# Mutational analysis of an antibody Fv designed against a bacterial MmcQ-like protein

The target was a bacterial MmcQ-like protein: MDIEKLRSFCLQLPGVTEDVKWEKDLCFLIGGKMFCVTGLDQPFSASLKVTDEAFGQLTTLAGISPAPYLARYKWVLIENANSLSPEAWERYILHSYQLVKDKLPAKVKKQLNLQ

The starting Fv, numbered sequentially along each chain, was: VH: QVQLKQSGAELVRPGASVKLSCKASGYTFTDYFINWLKKRPGQGLEWIARIDPEDGKTYYNENFKDKATLTAEKSSSNVYMQLSSLTSEDSAVYFCARDSFDGGDGYTPDLDVWGTGTTVTVSS VL: DIVMTQSQKFMSTSGGDRVSITCKTSQNVRSNLAWFQQKPGQSPKLLIYSAQFQHTGVSDRFTGSGSGTEFIFTISYAQSEDLADYFCHQVSSRHPTFGAGTKLELK

Structure prediction before any mutation:
């Protein structure tokens, strides 16, 4: 996993946009809400939203930690490209997208033609 | 139900200090940053600073770092802003506002809930 | 700092008309732009976030569009309760900035 593969995978998801926030963070958004964040000017890492159960399990693994500022919202930092297999990367990215998408207001889902 | 209740108007003399308060209710206080902003007539709002109530970390606009000091008190769900060495340029309405970040809905820092403002008047 | 310019300080409506308010930014903020409504003696109220999305509970009459450096806020059918100050806001940097506002008045 690297920034280009991350972008490619995230941007193919329905309704996803990208943005740069705080001058250095590449963010992937659904309905104006972030579901995946990576730094532009540091070694590859990414932060993702997960369930309470997954948070407890993942943060015990080497290379995965509570995300700075976001841990209280059950975000994890995947510290390195090799912290997850390629399949696990895609599975957790998709799951973060679904968690955030499912919480969007009904008007926003309709505006984006999401189910 | 979600509210930020600000302290009352202040009439103060030049050179004095004032401490403004912002009390949060209706949500988990430590889950959201609180920002402070300044509004003078005919000008846009100026962002002063923000505080993370969980750990008390603060982030200041460079133009206000020698003017404003933010603190948080978890036990009372209060954020305070102290303004020091007051001059007529500090006469303004000061707002507190929380970020719109909702822990369940993902992270997007927009100012979704605001106090009604505290007017500070610096008299000569 | 990113300068936010609302070139019209005042706008008038006769009621029932379409009102559009413009915000220009000195730097590319992509979609990191919000619109607020403030009535006299009240707190600002978030209407539009991320340039185009309505905040929860906001009327369908309020829409936002644009990206980059030019943004438009539109009221499709202006009503008397819409008489207020409207200002734009960006968070693309750690230092958020605000427009001076556009006051919507009855003609």
């Amino acid at each position: 996993m690297d920034i280009e593969k991350l972008r490619s995978f995230c941007l193919q998801l329905p309704g996803v946009t990208e943005d740069v926030k705080w001058e250095k963070d590449l963010c992937f958004l659904i309905g104006g809400k972030m579901f995946c964040v990576t730094g532009l000017d540091q070694p590859f890492s990414a932060s993702l939203k997960v369930t309470d159960e997954a948070f407890g399990q993942l943060t015990t693994l080497a290379g995965i930690s509570p995300a700075p500022y976001l841990a209280r919202y059950k975000w994890v930092l995947i510290e390195n490209a090799n912290s997850l297999s390629p399949e696990a990367w895609e599975r957790y990215i998709l799951h973060s997208y679904q968690l955030v998408k499912d919480k969007l207001p009904a008007k926003v889902k309709k505006q984006l033609n999401l189910q | 139900q979600v509210q930020l209740k600000q302290s009352g108007a202040e009439l103060v003399r030049p050179g004095a200090s004032v401490k403004l308060s912002c009390k949060a209710s209706g949500y988990t206080f430590t889950d959201y940053f609180i920002n402070w902003l300044k509004k003078r007539p005919g000008q846009g709002l100026e962002w002063i600073a923000r505080i993370d109530p969980e750990d008390g970390k603060t982030y200041y606009n460079e133009n206000f770092k020698d003017k404003a000091t933010l603190t948080a008190e978890k036990s009372s769900s209060n954020v305070y802003m102290q303004l020091s060495s007051l001059t007529s340029e500090d006469s303004a309405v000061y707002f507190c506002a929380r970020d719109s970040f909702d822990g369940g809905d993902g992270y997007t820092p927009d100012l979704d809930v605001w106090g009604t403002g505290t007017t500070v008047t610096v008299s000569s | 700092d990113i300068v936010m310019t609302q070139s019209q300080k005042f706008m008038s409506t006769s009621g029932g008309d379409r009102v559009s308010i413009t915000c220009k930014t000195s730097q590319n903020v992509r979609s990191n732009l919000a619109w607020f409504q403030q009535k006299p003696g009240q707190s600002p109220k978030l209407l539009i976030y991320s340039a185009q999305f309505q905040h929860t509970g906001v009327s369908d009459r309020f829409t936002g569009s644009g990206s980059g450096t030019e943004f438009i806020f539109t009221i499709s059918y202006a009503q008397s309760e819409d008489l207020a100050d409207y200002f734009c806001h960006q968070v693309s940097s750690r230092h958020p900035t605000f427009g001076a506002g556009t006051k919507l008045e009855l003609k």

All structures and effects on binding described here were predicted by computation, and none was measured experimentally.

## 1. Mutation of VL Tyr49

The first mutant changed VL tyrosine 49 to phenylalanine. This framework tyrosine hydrogen-bonded to the backbone of target Gly31 and lay against Gly32 and Lys33. The mutant's predicted affinity came out behind that of the starting design, which remained the reference, the best design so far. Phenylalanine kept only the contact with target Lys33, suggesting that the hydroxyl helped anchor the ring against the glycine loop.

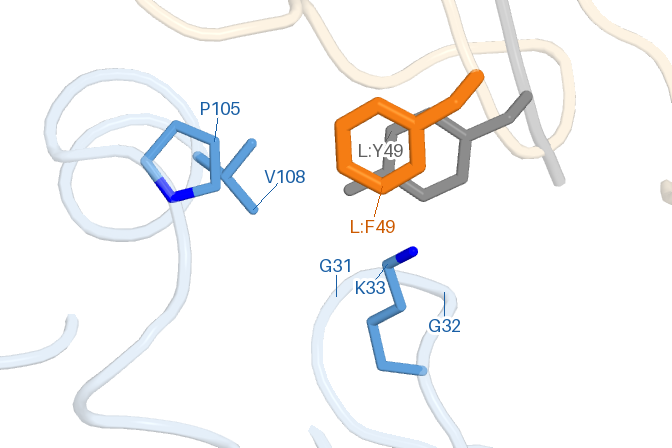
VL tyrosine 49 (gray) to phenylalanine (orange), with target Gly31, Gly32, Lys33, Pro105 and Val108 in blue. Throughout, dashed lines are the polar contacts of just the one model drawn; the text goes by what most predictions agree on, which may be fewer bonds.

## 2. Mutation of VL Phe53

VL phenylalanine 53, in CDR-L2, was changed to tryptophan. Its ring contacted both the target loop at Gly31 and Gly32 and the helical residues Val108, Gln111 and Leu112. Placed in the reference, the mutation seemed inconsequential for predicted binding and was not kept. Tryptophan preserved all these contacts except that with Gly32, so this largely nonpolar patch apparently accepted a larger aromatic ring without rewarding it.

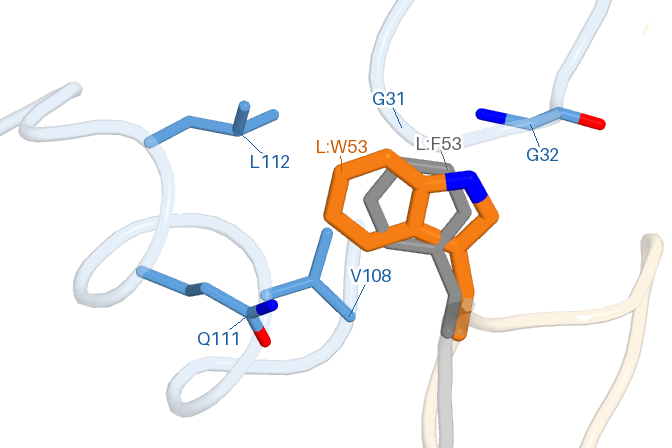
VL phenylalanine 53 to tryptophan, with target Gly31, Gly32, Val108, Gln111 and Leu112.

## 3. Mutation of VL Ser92

In CDR-L3, VL serine 92 was changed to tyrosine. The serine only grazed target Val20, Trp22 and Glu23. The mutation appeared beneficial to predicted binding, and this mutant became the reference. Tyrosine rested against target Val20 and Glu23, and its backbone hydrogen-bonded to that of Trp22. The ring probably filled space that serine had left open while allowing the two main chains to pair.

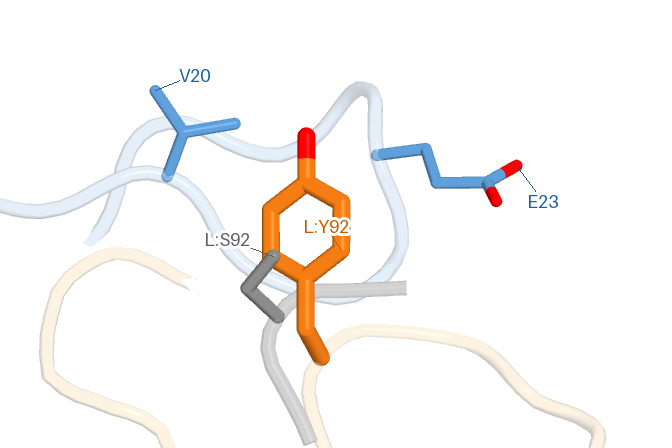
VL serine 92 to tyrosine, with target Val20 and Glu23.

## 4. Mutation of VL Tyr49

VL tyrosine 49, which bonded to the target's Gly31 backbone and covered Gly32 and Lys33, was changed to leucine. With this mutation, binding was predicted to be far poorer, and the reference stood. The complex could not be modelled reliably, leaving the new contacts unknown. Leucine lacks both the flat ring and the hydroxyl, so hydrophobicity alone was presumably insufficient here.

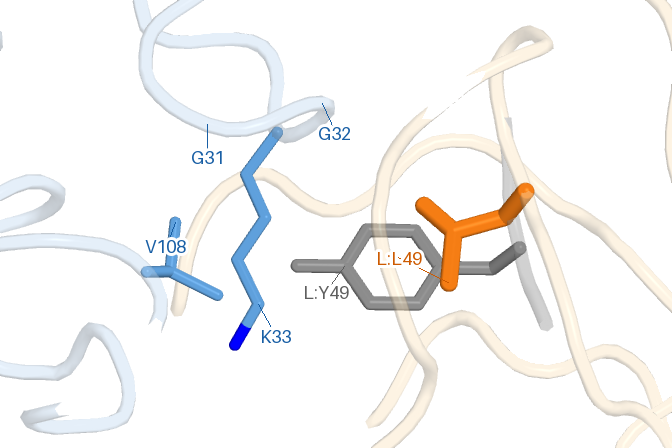
VL tyrosine 49 to leucine, with target Gly31, Gly32, Lys33 and Val108.

## 5. Mutation of VL Tyr49

This mutant changed VL tyrosine 49 to aspartate, replacing the ring that lay along target Gly31, Gly32 and Lys33. The prediction indicated that it might well bind less avidly, and it was set aside. Aspartate formed a salt bridge with target Lys33, and VL Gln52 gained a backbone hydrogen bond to target Gln111. These polar gains apparently did not repay the loss of tyrosine's packing and hydrogen bond.

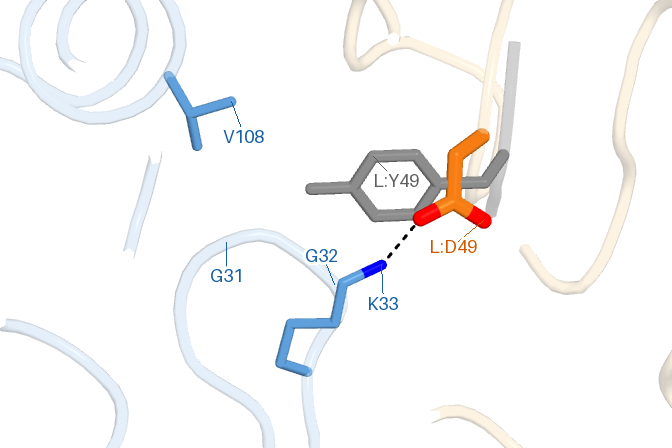
VL tyrosine 49 to aspartate, with target Gly31, Gly32, Lys33 and Val108.

## 6. Mutation of VL Asn32 and Gln54

VL asparagine 32 to arginine was combined with VL glutamine 54 to histidine. The asparagine hydrogen-bonded to target Lys21 and the Val20 backbone, whereas the glutamine only brushed target Lys107 and Val108. The modelled complex seemed far more loosely bound, and neither mutation was kept. No dependable binding geometry emerged. A long, positive arginine may have fitted poorly beside target Lys21, but the two mutations were not tested separately.

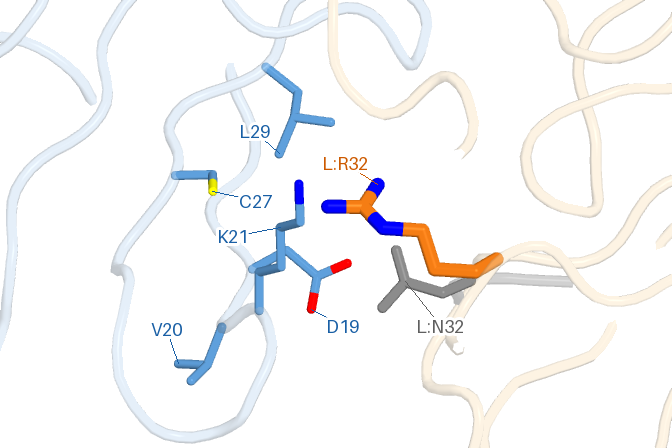
VL asparagine 32 to arginine, with target Asp19, Val20, Lys21, Cys27 and Leu29.

## 7. Mutation of VL Tyr49

VL tyrosine 49 was changed to glutamate, at the site contacting target Gly31, Gly32 and Lys33. Set against the reference, the computed affinity came out far behind, and the mutant was discarded. Its placement was too uncertain to show whether glutamate reached target Lys33. Loss of the ring and hydroxyl probably contributed, although why glutamate fared worse than aspartate remained unexplained.

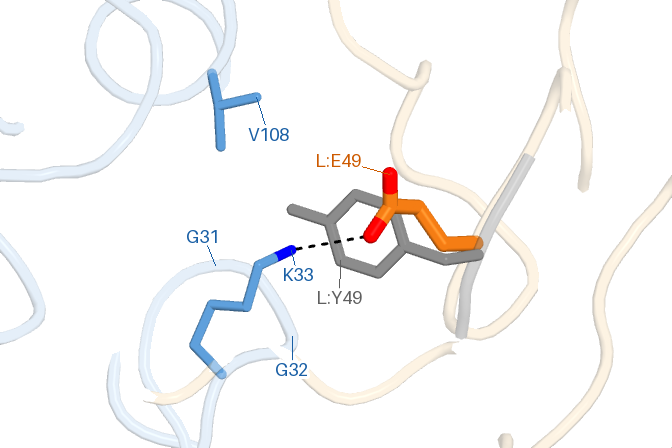
VL tyrosine 49 to glutamate, with target Gly31, Gly32, Lys33 and Val108.

## 8. Mutation of VL Tyr92

VL tyrosine 92 was changed to tryptophan. The tyrosine lay against target Val20 and Glu23 and shared a main-chain hydrogen bond with Trp22. Placed in the reference, tryptophan seemed unfavorable to predicted binding, so tyrosine stayed. The indole kept the packing and also reached target Lys21, but the hydrogen bond disappeared. The bulkier ring may have held the two backbones out of alignment.

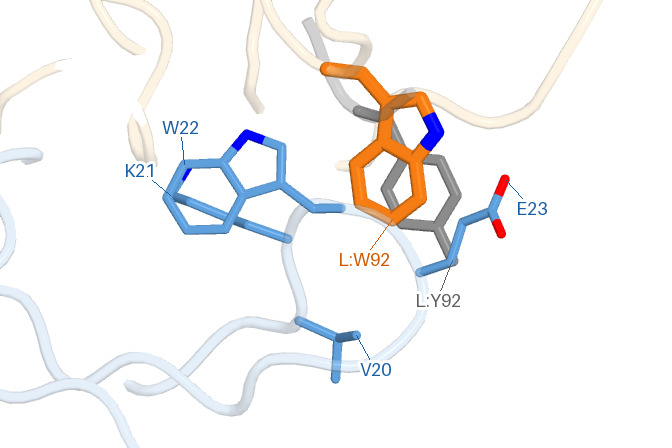
VL tyrosine 92 to tryptophan, with target Val20, Lys21, Trp22 and Glu23.

## 9. Mutation of VH Asp52 and VL Ser50

VH aspartate 52 to glutamate was paired with VL serine 50 to asparagine. The aspartate formed a salt bridge with target Arg72, and the serine hydrogen-bonded to the target's Gly32 backbone. The pair appeared detrimental to modelled binding and was not retained. Both interactions vanished, with glutamate merely grazing target Tyr69 and asparagine resting on Gly32. The longer side chains probably missed the required geometry, though the cost of each could not be separated.

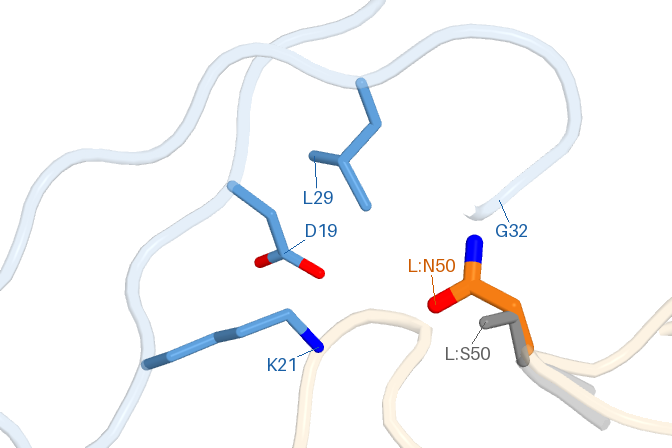
VL serine 50 to asparagine, with target Asp19, Lys21, Leu29 and Gly32.

## 10. Mutation of VL Arg30 and Tyr49

This mutant combined VL arginine 30 to tyrosine with VL tyrosine 49 to phenylalanine. The arginine contacted target Val20 and formed a salt bridge with Asp19, while VL Tyr49 engaged target Gly31, Gly32 and Lys33. With both mutations made, binding was expected to be comparable, and the reference was unchanged.

VL Tyr30 lay on target Val20 and VL Phe49 on target Gly32, without the former salt bridge or hydrogen bond. Elsewhere, VH Asp105 gained a salt bridge with target Lys103. This or the new tyrosine may have offset the penalty seen in mutant 1, although that mutant also lacked VL Tyr92.

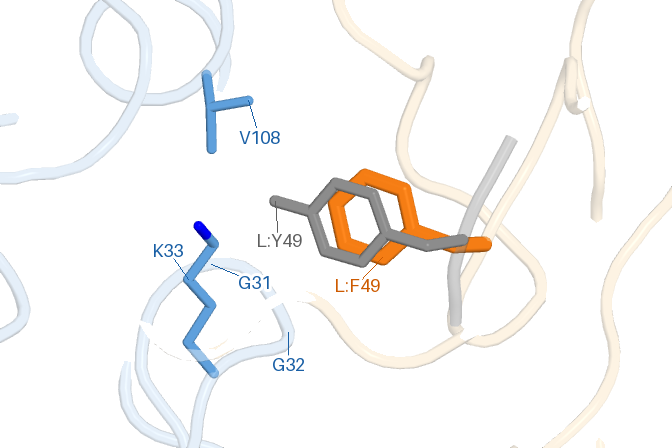
VL tyrosine 49 to phenylalanine, with target Gly31, Gly32, Lys33 and Val108.

## 11. Mutation of VL Phe53

VL phenylalanine 53, which spanned target Gly31, Gly32, Val108, Gln111 and Leu112, was changed to isoleucine. The resulting Fv was predicted to bind less avidly and was dropped. Isoleucine retained only target Gly31, and VL Ser50 lost its hydrogen bond to the target's Gly32 backbone. Given the tolerance for tryptophan, a broad aromatic face seemed necessary to bridge loop and helix.

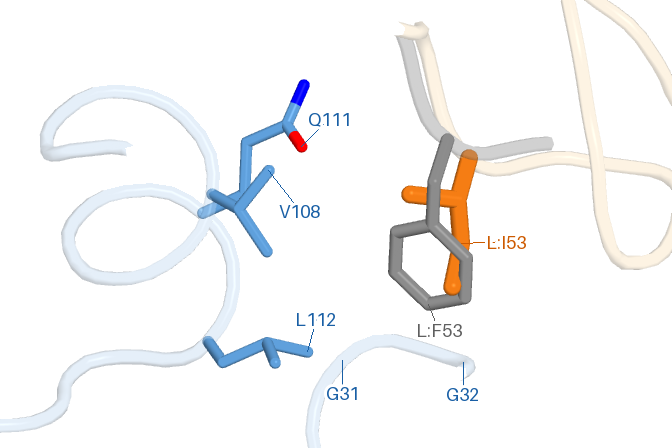
VL phenylalanine 53 to isoleucine, with target Gly31, Gly32, Val108, Gln111 and Leu112.

## 12. Mutation of VH Asp52 and Tyr107

VH aspartate 52 to glycine was made together with VH tyrosine 107 to leucine. The aspartate paired with target Arg72, and the CDR-H3 tyrosine sat against target Trp22 and Met34. The predicted complex seemed more loosely bound, so the reference stood. Glycine made no lasting contact, and leucine scarcely reached target Trp22. Loss of the salt bridge, the aromatic packing or both could account for the result.

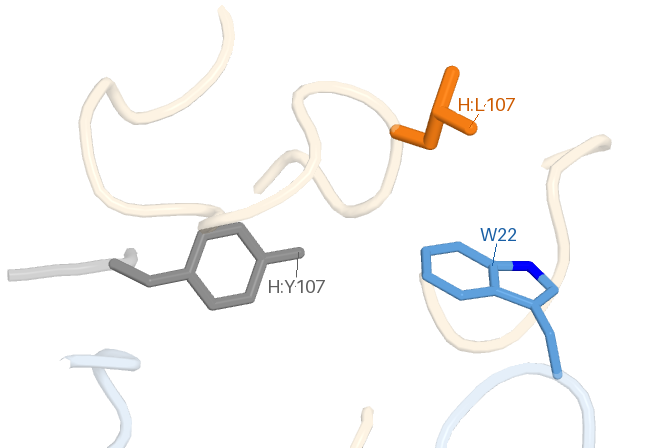
VH tyrosine 107 to leucine beside target Trp22, with the previous binder superimposed on the new pose.

## 13. Mutation of VH Tyr32 and Phe101

VH tyrosine 32 to histidine was combined with VH phenylalanine 101 to glycine. The phenylalanine rested on target Tyr73, which the tyrosine only skimmed. The mutant's predicted affinity came out ahead of the reference, and both mutations were carried forward in the new reference.

Histidine lightly touched target Arg72 and Tyr73, and glycine grazed Tyr73. Elsewhere, VH Tyr107 gained packing with target Tyr69 and VL Tyr92 with target Lys21, while VH Asp31 lost its backbone hydrogen bond to target Tyr73. The local contacts did not explain the gain. Removing bulk may have let the Fv settle differently, but neither mutation could be credited alone.

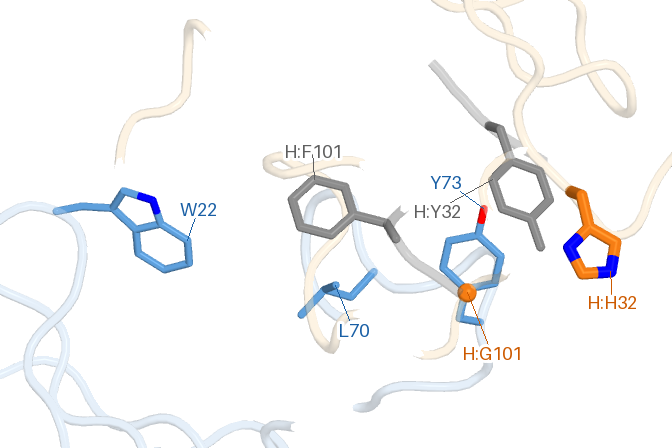
VH phenylalanine 101 to glycine and tyrosine 32 to histidine, with target Trp22, Leu70 and Tyr73.

## 14. Mutation of VH Asp31

VH aspartate 31, now in only marginal contact with target Arg72 and Tyr73, was changed to methionine. In the reference, this mutation seemed unfavorable to computed binding and was not adopted. Methionine touched the same residues just as lightly, and VL Tyr92 lost its packing with target Lys21. The local contacts offered no clear explanation, although a negative charge near target Arg72 may have been useful.

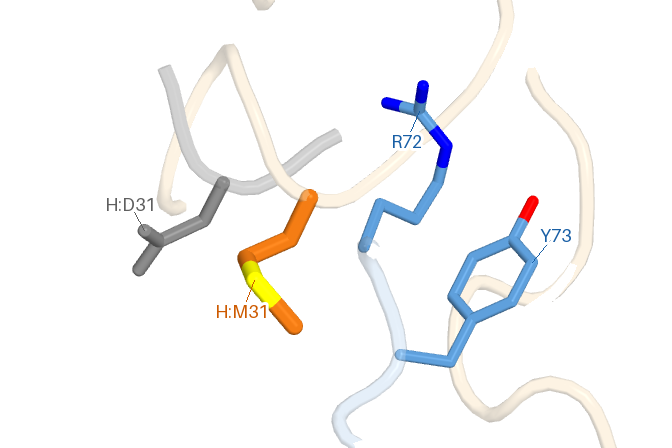
VH aspartate 31 to methionine, with target Arg72 and Tyr73.

## 15. Mutation of VH Asp110

In CDR-H3, VH aspartate 110 was changed to glutamate. The aspartate formed a salt bridge with target Lys33. The mutation appeared detrimental to predicted binding, and aspartate was kept. Glutamate preserved the bridge, but VL Tyr92 again lost its packing with target Lys21. Accommodating the extra methylene may have shifted the Fv at the expense of contacts elsewhere.

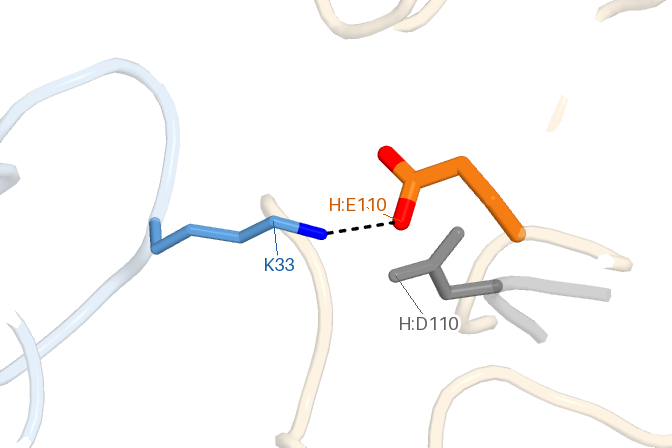
VH aspartate 110 to glutamate, with target Lys33.

## 16. Mutation of VH Asp99

VH aspartate 99, a CDR-H3 residue lying against target Tyr73, was changed to serine. With this mutation, binding was expected to be poorer, and the reference was retained. Serine hardly reached target Tyr73, while VH Tyr107 gained packing and a hydrogen bond with target Asp25. The weakened contact with Tyr73 apparently mattered more than these additions.

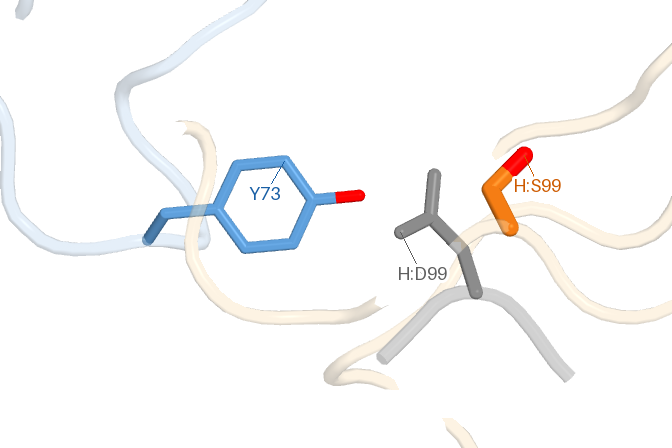
VH aspartate 99 to serine, with target Tyr73.

## 17. Mutation of VH Phe33

In CDR-H1, VH phenylalanine 33 was changed to tryptophan. The phenylalanine lay against target Arg72 and Tyr73 and made a backbone hydrogen bond to the latter. The prediction suggested that the mutant might well bind less avidly, and it was not kept. Tryptophan made only glancing contact with target Tyr69, Arg72 and Tyr73, and the hydrogen bond was lost. The indole was probably too large to sit where the phenyl ring had.

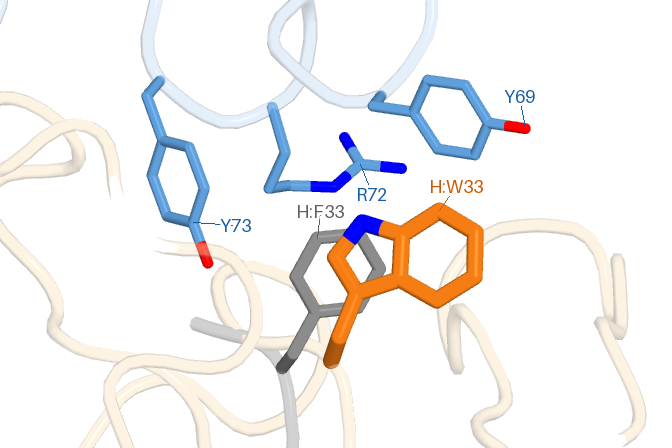
VH phenylalanine 33 to tryptophan, with target Tyr69, Arg72 and Tyr73.

## Final design and predicted preferences of the target

The best design overall was mutant 13: VH: QVQLKQSGAELVRPGASVKLSCKASGYTFTDHFINWLKKRPGQGLEWIARIDPEDGKTYYNENFKDKATLTAEKSSSNVYMQLSSLTSEDSAVYFCARDSGDGGDGYTPDLDVWGTGTTVTVSS VL: DIVMTQSQKFMSTSGGDRVSITCKTSQNVRSNLAWFQQKPGQSPKLLIYSAQFQHTGVSDRFTGSGSGTEFIFTISYAQSEDLADYFCHQVYSRHPTFGAGTKLELK

It carried VL serine 92 to tyrosine, VH tyrosine 32 to histidine and VH phenylalanine 101 to glycine. Its predicted binding was far better than that of the starting design, and its interface was modelled with moderate confidence.

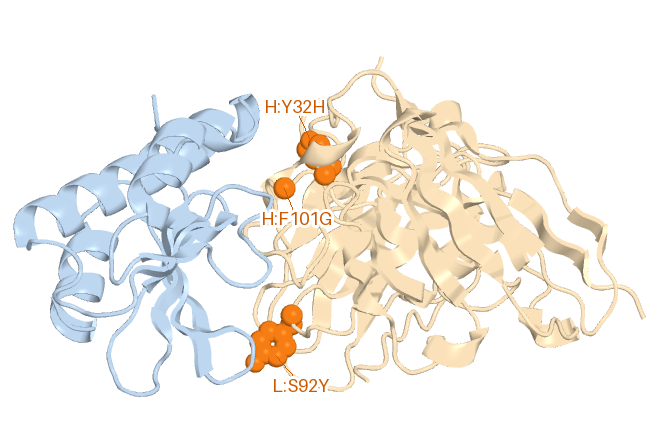
The final complex, with the target in pale blue, the binder in pale orange and the side chains that differ from the start as orange spheres.

The predictions favored aromatic side chains matched in size to each site. Tyrosine was preferred at VL 49, along the target's Gly31 to Lys33 segment, and phenylalanine or tryptophan at VL 53, between that segment and the helix bearing Val108 and Leu112. Tyrosine also suited VL 92, where it allowed a backbone hydrogen bond to target Trp22. Around target Arg72 and Tyr73, VH Phe33 and Asp99 were favored, as was the smaller pair of VH His32 and Gly101. VH Tyr107 covered target Trp22 and Tyr69, although its contribution was never isolated.

Polar contacts surrounded this packing. VH Asp52, Asp102 and Asp110 and VL Asp60 paired with target Arg72, Lys103, Lys33 and Lys107, respectively, and VL Arg30 with target Asp19. The short VL Asn32 and Ser50 supplied hydrogen bonds. Of these, only VH Asp110 was varied alone, and it was preferred over the longer glutamate.

The predictions disfavored aliphatic or acidic residues at VL 49, isoleucine at VL 53, methionine at VH 31, and tryptophan at VL 92 or VH 33. Overall, they favored preserving close ring packing and short polar contacts, whose loss a new interaction seldom made up for.